Engineer: What surface does this minibinder cover on its target, putative germin-like protein 2-1 from seed plants?

The target sequence is: MASTWFFLLALLAVSISNAFASDPSQLQDFCVADKMSQVLVNGFACKDPAAITVEDFFFSGLHMAGNTSNRQGSAVTGVNVAQISGLNTLGISLARVDYAPYGLNPPHIHPRATEILTILEGSLYVGFVTSNPENKLFTKVLNKGDVFVFPQGLIHFQFNYGTKDVIALAALSSQNPGVITIANAVFGSKPFISDDILAKAFQVEKKIVDRIQAQF

The starting binder, 64 residues long, is: GVLDFDALSEEEFAEEMLIYMLALGSGKNDPEVIAQGRAFRKALARLARRADPELDAALRELNS

Predicted starting complex, target first:
Amino acid sequence: MASTWFFLLALLAVSISNAFASDPSQLQDFCVADKMSQVLVNGFACKDPAAITVEDFFFSGLHMAGNTSNRQGSAVTGVNVAQISGLNTLGISLARVDYAPYGLNPPHIHPRATEILTILEGSLYVGFVTSNPENKLFTKVLNKGDVFVFPQGLIHFQFNYGTKDVIALAALSSQNPGVITIANAVFGSKPFISDDILAKAFQVEKKIVDRIQAQF
Amino acid sequence: GVLDFDALSEEEFAEEMLIYMLALGSGKNDPEVIAQGRAFRKALARLARRADPELDAALRELNS
């Protein structure tokens, strides 16, 4: 039957096509980011292999403290694909976090990464909140050498209750984890979300929303 | 200057704490804003330790 044979060939072609079109695995040892390329892809186009050197895989200076002279008293020094072009396609990054006395990294999300964090100096209060419907808070006071995990996409925070500086080091499961600071997103978007919407959503007076938005 | 959180009425305290908590990540770095941020975070630390005896005990053990 000629029609049956064409159907089987079509099914085989679709199966072969799917196998060739979808491989999420790394297909070569590296793809160093070509930050000058005009090619629009998810991530970066690969740099010419002839131009690659050891420097494309290197960063120095993570021993240097970030500037915590800011409102929240904390600073993130990121080492991601923007700092190391060789991280392109490799699915990891690092960050150093400095916390001044009473320093806070306010409630935030890494939309594209899980974070694993260790304390290099001092003690730090940390926590994350699970999805609806449970909305469960997990917290811990971490000491030097303790390790804690913030699952991808969950709201989390860190706070230095002490009077001494705290230093943390984190690894993240993305070359570009992203950050969404919850209050900045809700009250500090550009343009602002309508204060009528936010007053209704949070069940607070519009004048309070206006005061919060004025901070941004 | 810097707002004195201990001088506020109960209603004023609740409103100011909410506003300062939400604004910490705003990115503003005027010296007065930085000083106010530090005063707020110190007040937050005192409040949280009073409200959570287990946290307070853990922090005292680490700092002793």

Analyst: It covers a helical patch, a set of loops and an aromatic strand surface. The binder's first helix lies against target Ala183, Phe187, Arg211, Ile212 and Gln215. Its second helix runs from the target loop around Arg71 to Tyr102 and Phe159, and its third covers target Tyr125, Val141 and Tyr161. The structures and every gain or loss in binding are computed predictions, with no measurement to confirm them.

Engineer: The first round takes binder Ala48 to Phe. What happens there?

Analyst: Ala48, in the second helix, rests against target Tyr161. The predicted effect is neutral. Phenylalanine meets the same tyrosine and finds no other partner, so the extra ring seems to add little. The starting design remains the current lead.

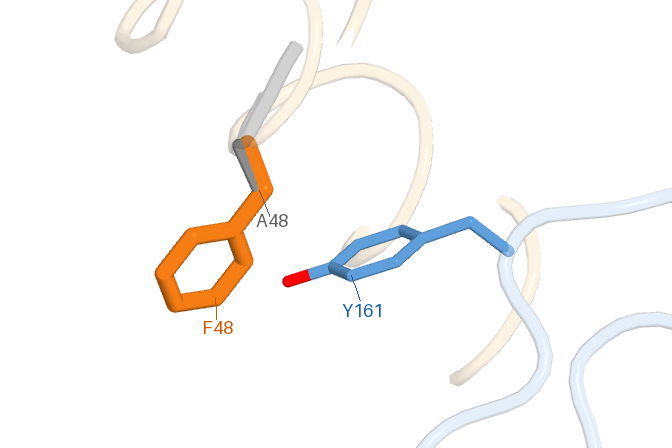
Binder Ala48 to Phe beside target Tyr161, with the old side chain in gray, the new one in orange and the target residue in blue. Here and below, any dashes link polar atoms that lie close in one sampled model; the text goes by what most predictions agree on, which may be fewer bonds.

Engineer: What about binder Lys28 to Tyr?

Analyst: Lys28 sits in the loop after the first helix, lying against target Gln215 and Phe216 and hydrogen bonding to the Gln215 backbone. The modelled interaction gets weaker, so lysine stays. Tyrosine touches the same residues but bonds to the Phe216 backbone instead. A stiff, uncharged ring may suit the end of the target chain less well than a flexible, positive side chain.

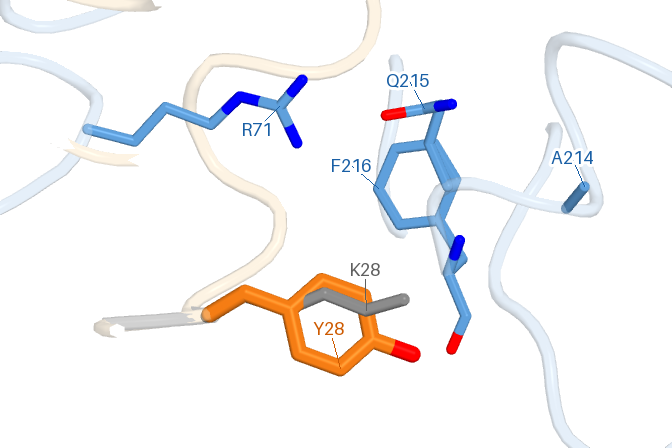
Binder Lys28 to Tyr, with target Arg71, Ala214, Gln215 and Phe216.

Engineer: And binder Arg38 to Gly, in the second helix?

Analyst: Arg38 only grazes target Arg71, Pro101 and Tyr102. The variant performs about like the current lead in silico and is not kept. Glycine retains a faint contact with target Arg71, and binder Arg41 loses its hydrogen bond to the target Pro101 backbone. The side chain at 38 probably contributes little.

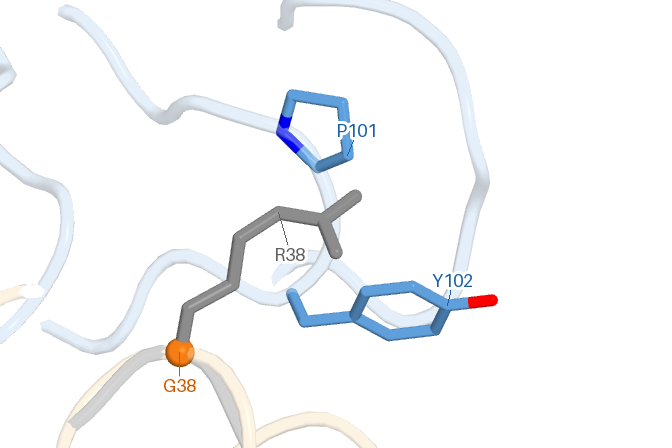
Binder Arg38 to Gly, near target Pro101 and Tyr102.

Engineer: How does binder Leu24 to Val fare?

Analyst: Leu24, at the end of the first helix, nestles against target Arg71, Gln72 and Leu104. The predicted effect is positive, and this becomes the current lead. Valine keeps those partners and adds target Pro106. Binder Tyr20 gains a hydrogen bond to the target Arg71 backbone, binder Ala23 reaches target Phe216, and binder Arg41 meets target Phe159 while losing its bond to Pro101. A shorter side chain may let the helix settle more comfortably.

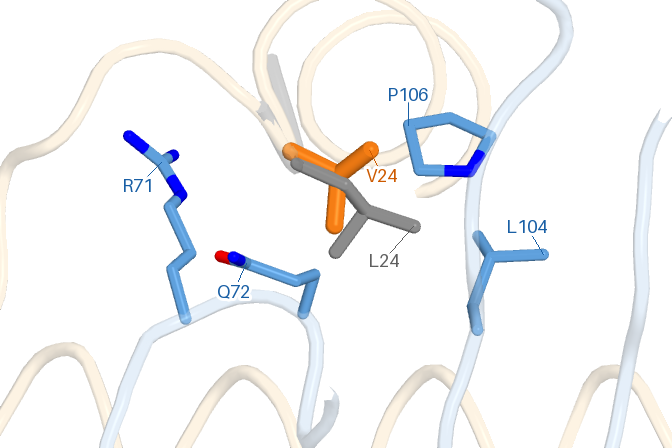
Binder Leu24 to Val, among target Arg71, Gln72, Leu104 and Pro106.

Engineer: With Val24 in place, what does binder Tyr20 to His do?

Analyst: Tyr20, in the first helix, has that hydrogen bond to the target Arg71 backbone. Histidine outperforms it in silico and is carried forward. It also bonds to Arg71, as the backbone of binder Ala23 now does. Binder Arg41 regains its bond to target Pro101, while the contacts just gained with target Phe216 and Phe159 lapse. The smaller polar ring plausibly allows better hydrogen bonding around this target loop.

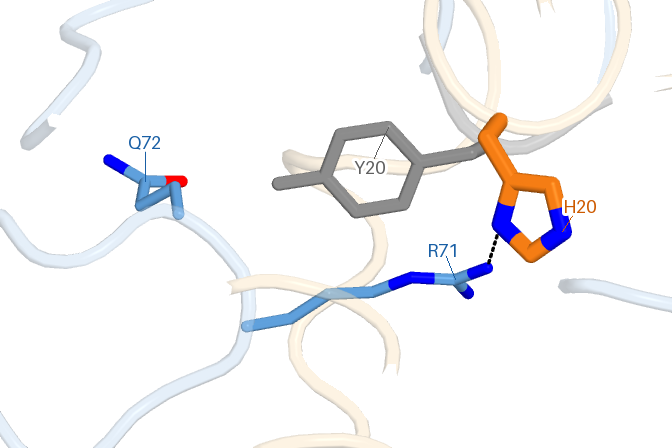
Binder Tyr20 to His, beside target Arg71 and Gln72.

Engineer: The next round takes binder Leu22 to Met. Where does that sit?

Analyst: In the first helix, against target Ala183, Phe187 and Ile212. The modelled interaction is essentially unchanged, and leucine stays. Methionine covers the same residues, which suggests this greasy patch accepts either hydrophobic side chain of similar size.

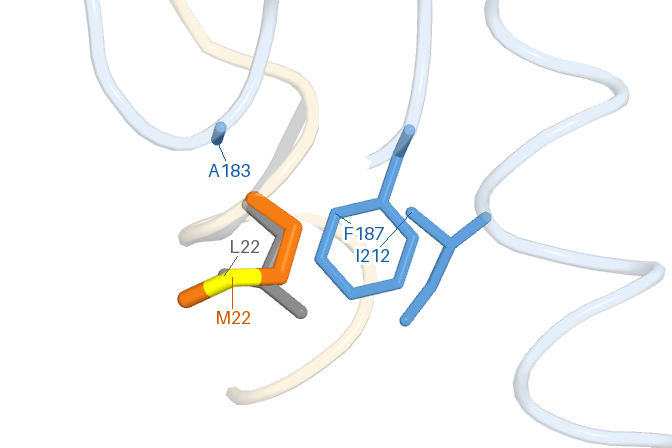
Binder Leu22 to Met, with target Ala183, Phe187 and Ile212.

Engineer: What comes of binder Val24 to Ala?

Analyst: Valine touches target Arg71, Gln72, Leu104 and Pro106. The replacement is expected neither to help nor to hurt, so the current lead keeps valine. Alanine retains only Pro106, and binder Ala23 loses its backbone bond to target Arg71. Since both smaller residues serve, avoiding leucine's bulk or reaching Pro106 may matter more than broad contact.

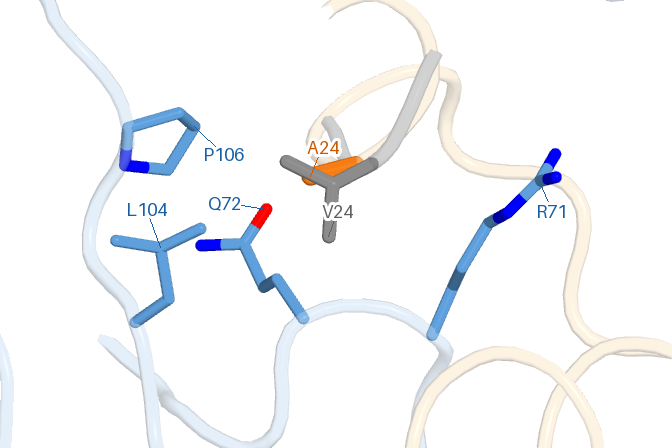
Binder Val24 to Ala, among target Arg71, Gln72, Leu104 and Pro106.

Engineer: And binder Leu59 to Trp, in the third helix?

Analyst: Leu59 leans on target Tyr161. The modelled interaction gets stronger, and tryptophan joins the current lead. It lies against the same tyrosine. Elsewhere, binder Asp52 gains a hydrogen bond to target Tyr125, binder Met21 meets target Pro107 and binder Arg41 meets target Gly103, while binder Ala48 leaves Tyr161. The broad indole ring may cover the tyrosine better, though those wider adjustments could also contribute.

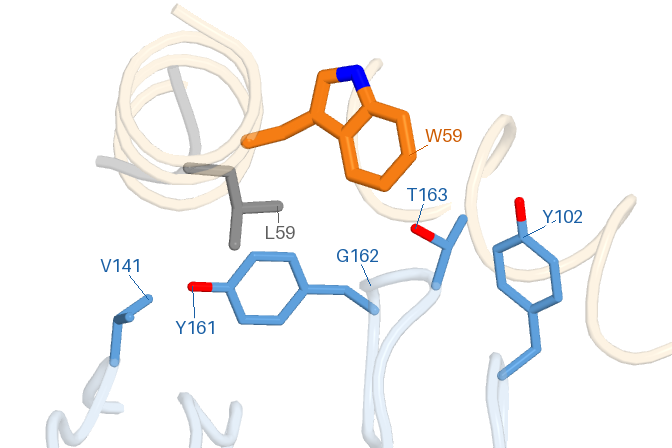
Binder Leu59 to Trp, with target Tyr102, Val141, Tyr161, Gly162 and Thr163.

Engineer: What is the prediction for binder Lys28 to Glu?

Analyst: Lysine here still lies along target Gln215 and Phe216 and bonds to the Gln215 backbone. The predicted effect is strongly negative, and the replacement is dropped. Glutamate loses those contacts and merely brushes target Ser69. The pose shifts too: binder Met21 leaves target Leu104 and Pro107, binder Ala23 trades target Gln215 for Phe216, and binder Val24 picks up target Thr181 and Asn184. The target chain ends at Phe216, so its terminal carboxylate may repel glutamate. That would fit the milder penalty for uncharged tyrosine.

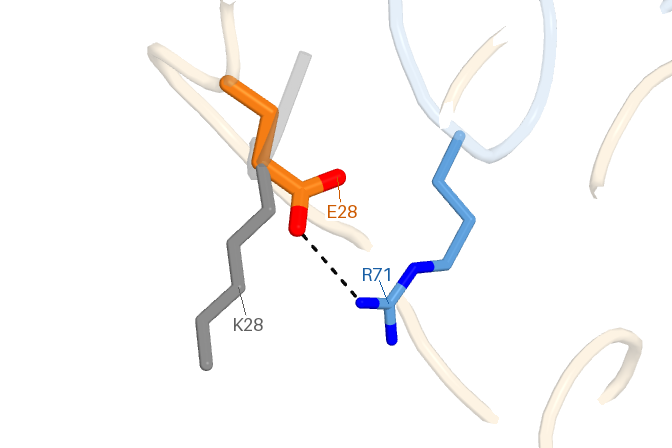
Binder Lys28 to Glu, with the old binder laid onto the new pose and target Arg71 drawn.

Engineer: How about binder Gly25 to Ala, in the same loop?

Analyst: Gly25 hydrogen bonds through its backbone to target Asn184. The two versions come out about level in silico, so glycine stays. Alanine preserves the bond and touches target Pro106, and binder Glu54 forms a salt bridge with target Lys140. The contacts don't explain why these additions bring no predicted gain.

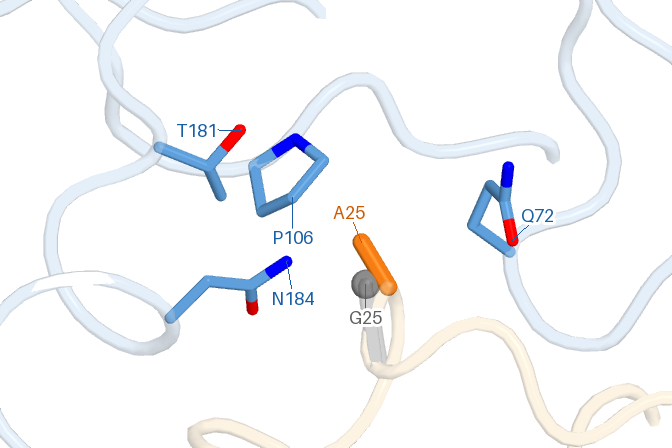
Binder Gly25 to Ala, with target Gln72, Pro106, Thr181 and Asn184.

Engineer: What does binder Ala45 to Leu do?

Analyst: Ala45, in the second helix, faces target Tyr102 and Phe159. This replacement is expected to help, and it enters the current lead. Leucine touches both rings and extends to target Tyr161. Binder Glu54 pairs with target Lys140, while binder Leu44 loses contact with target Phe159. Better filling of the aromatic patch is the likelier cause, since the same salt bridge appears in the previous round without benefit.

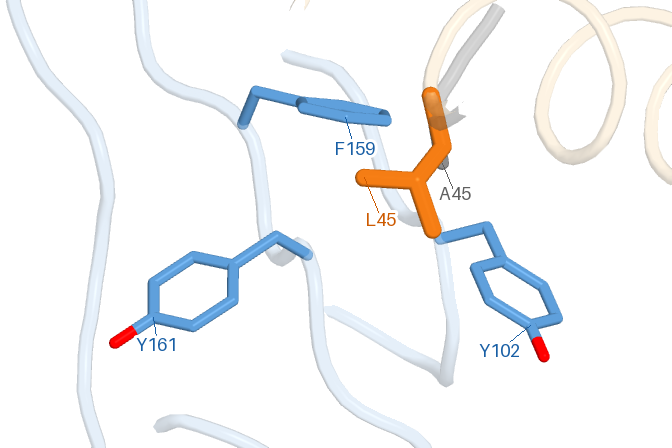
Binder Ala45 to Leu, against target Tyr102, Phe159 and Tyr161.

Engineer: And binder Asn29 to Glu?

Analyst: This loop asparagine rests on target Asn70 and bonds to the Arg71 backbone. The predicted effect is neutral, and asparagine is retained. Glutamate has no lasting contact with the target, so the original contacts appear dispensable. A negative charge is tolerated here in the model, unlike at neighbouring position 28.

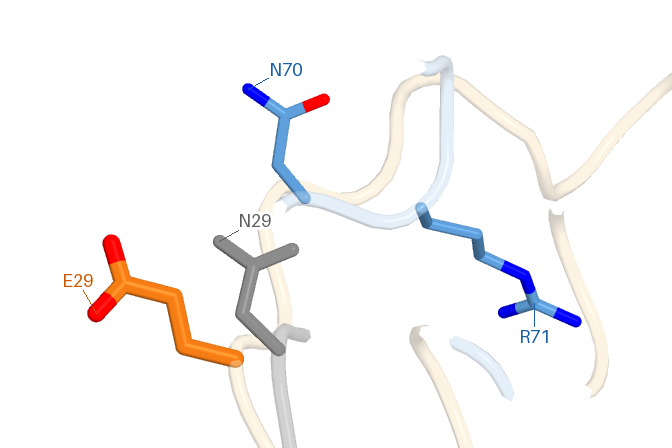
Binder Asn29 to Glu, near target Asn70 and Arg71.

Engineer: What follows from binder Arg38 to Ala?

Analyst: In the current lead, Arg38 lies against target Tyr102. The modelled interaction holds about steady, and the replacement is not adopted. Alanine only skims target Arg71. The bond from binder Ala23 to that arginine disappears, as does the bridge from binder Glu54 to target Lys140. Together with the glycine variant, this suggests position 38 is peripheral.

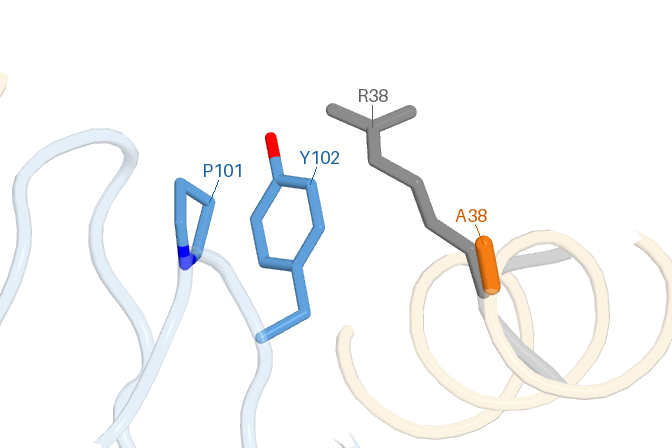
Binder Arg38 to Ala, near target Pro101 and Tyr102.

Engineer: One helical turn along, what about binder Arg41 to Thr?

Analyst: Arg41 hydrogen bonds to the backbones of target Arg71, Gln72, Pro101 and Tyr102, and fits against Gln72, Tyr102 and Gly103. Threonine underperforms by a wide margin in silico, so arginine stays. The new residue touches target Tyr102 and Phe159 but makes none of those bonds. Binder Ala23 exchanges its bond to target Arg71 for contact with Phe216, and binder Val24 and Ile34 lose target Leu104 and Ser69, respectively. Arginine's long reach and guanidinium group probably tie two stretches of target backbone to the binder, which threonine is too short to do.

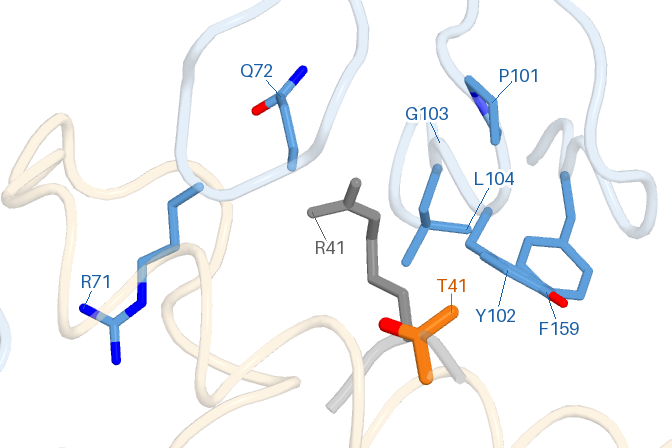
Binder Arg41 to Thr, with target Arg71, Gln72, Pro101, Tyr102, Gly103, Leu104 and Phe159.

Engineer: How does binder Lys28 to Arg compare?

Analyst: In the current lead, Lys28 has only glancing contact with target Arg71, Ala214 and Gln215. No real change is predicted, and lysine stays. Arginine settles against Gln215, while binder Val24 loses target Leu104. Alongside the tyrosine and glutamate variants, this suggests that positive charge matters more here than any particular contact.

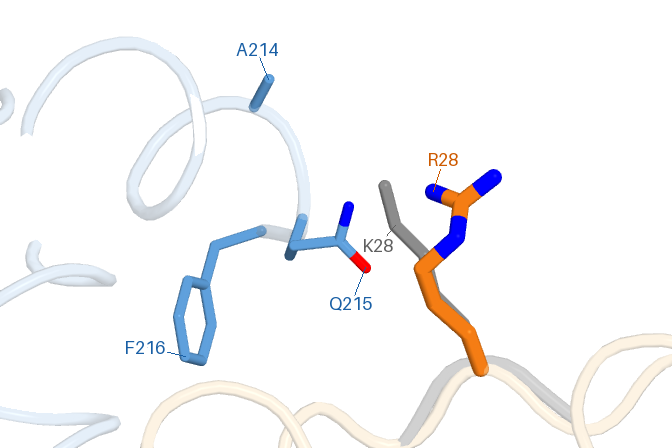
Binder Lys28 to Arg, beside target Ala214, Gln215 and Phe216.

Engineer: Which design comes out best overall?

Analyst: The one carrying Tyr20 to His, Leu24 to Val, Ala45 to Leu and Leu59 to Trp. It far outperforms the start in silico, and its interface is predicted with confidence.

Its sequence is: GVLDFDALSEEEFAEEMLIHMLAVGSGKNDPEVIAQGRAFRKALLRLARRADPELDAAWRELNS

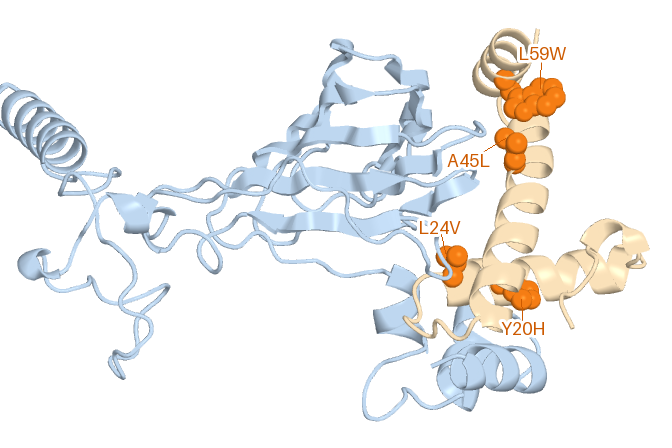
The whole final complex, with the target in pale blue, the binder in pale orange and the side chains that differ from the start as orange spheres.

Engineer: So what does this target want from a binder?

Analyst: The predictions favor arginine at binder position 41, bonding to the target backbone around Arg71 and Tyr102, and lysine or arginine at 28, near the target's chain end. Beside the target's Arg71 loop, they prefer compact binder residues: histidine at 20, and valine or alanine at 24. The aromatic surface around target Tyr161 suits leucine at binder position 45 and tryptophan at 59, although a ring at 48 adds nothing evident. Either leucine or methionine at 22 covers the patch around target Phe187, and binder positions 25, 29 and 38 tolerate the replacements tried. The predictions argue against leucine at 24 and tyrosine at 20 or 28, and most strongly against glutamate at 28 or a short side chain such as threonine at 41.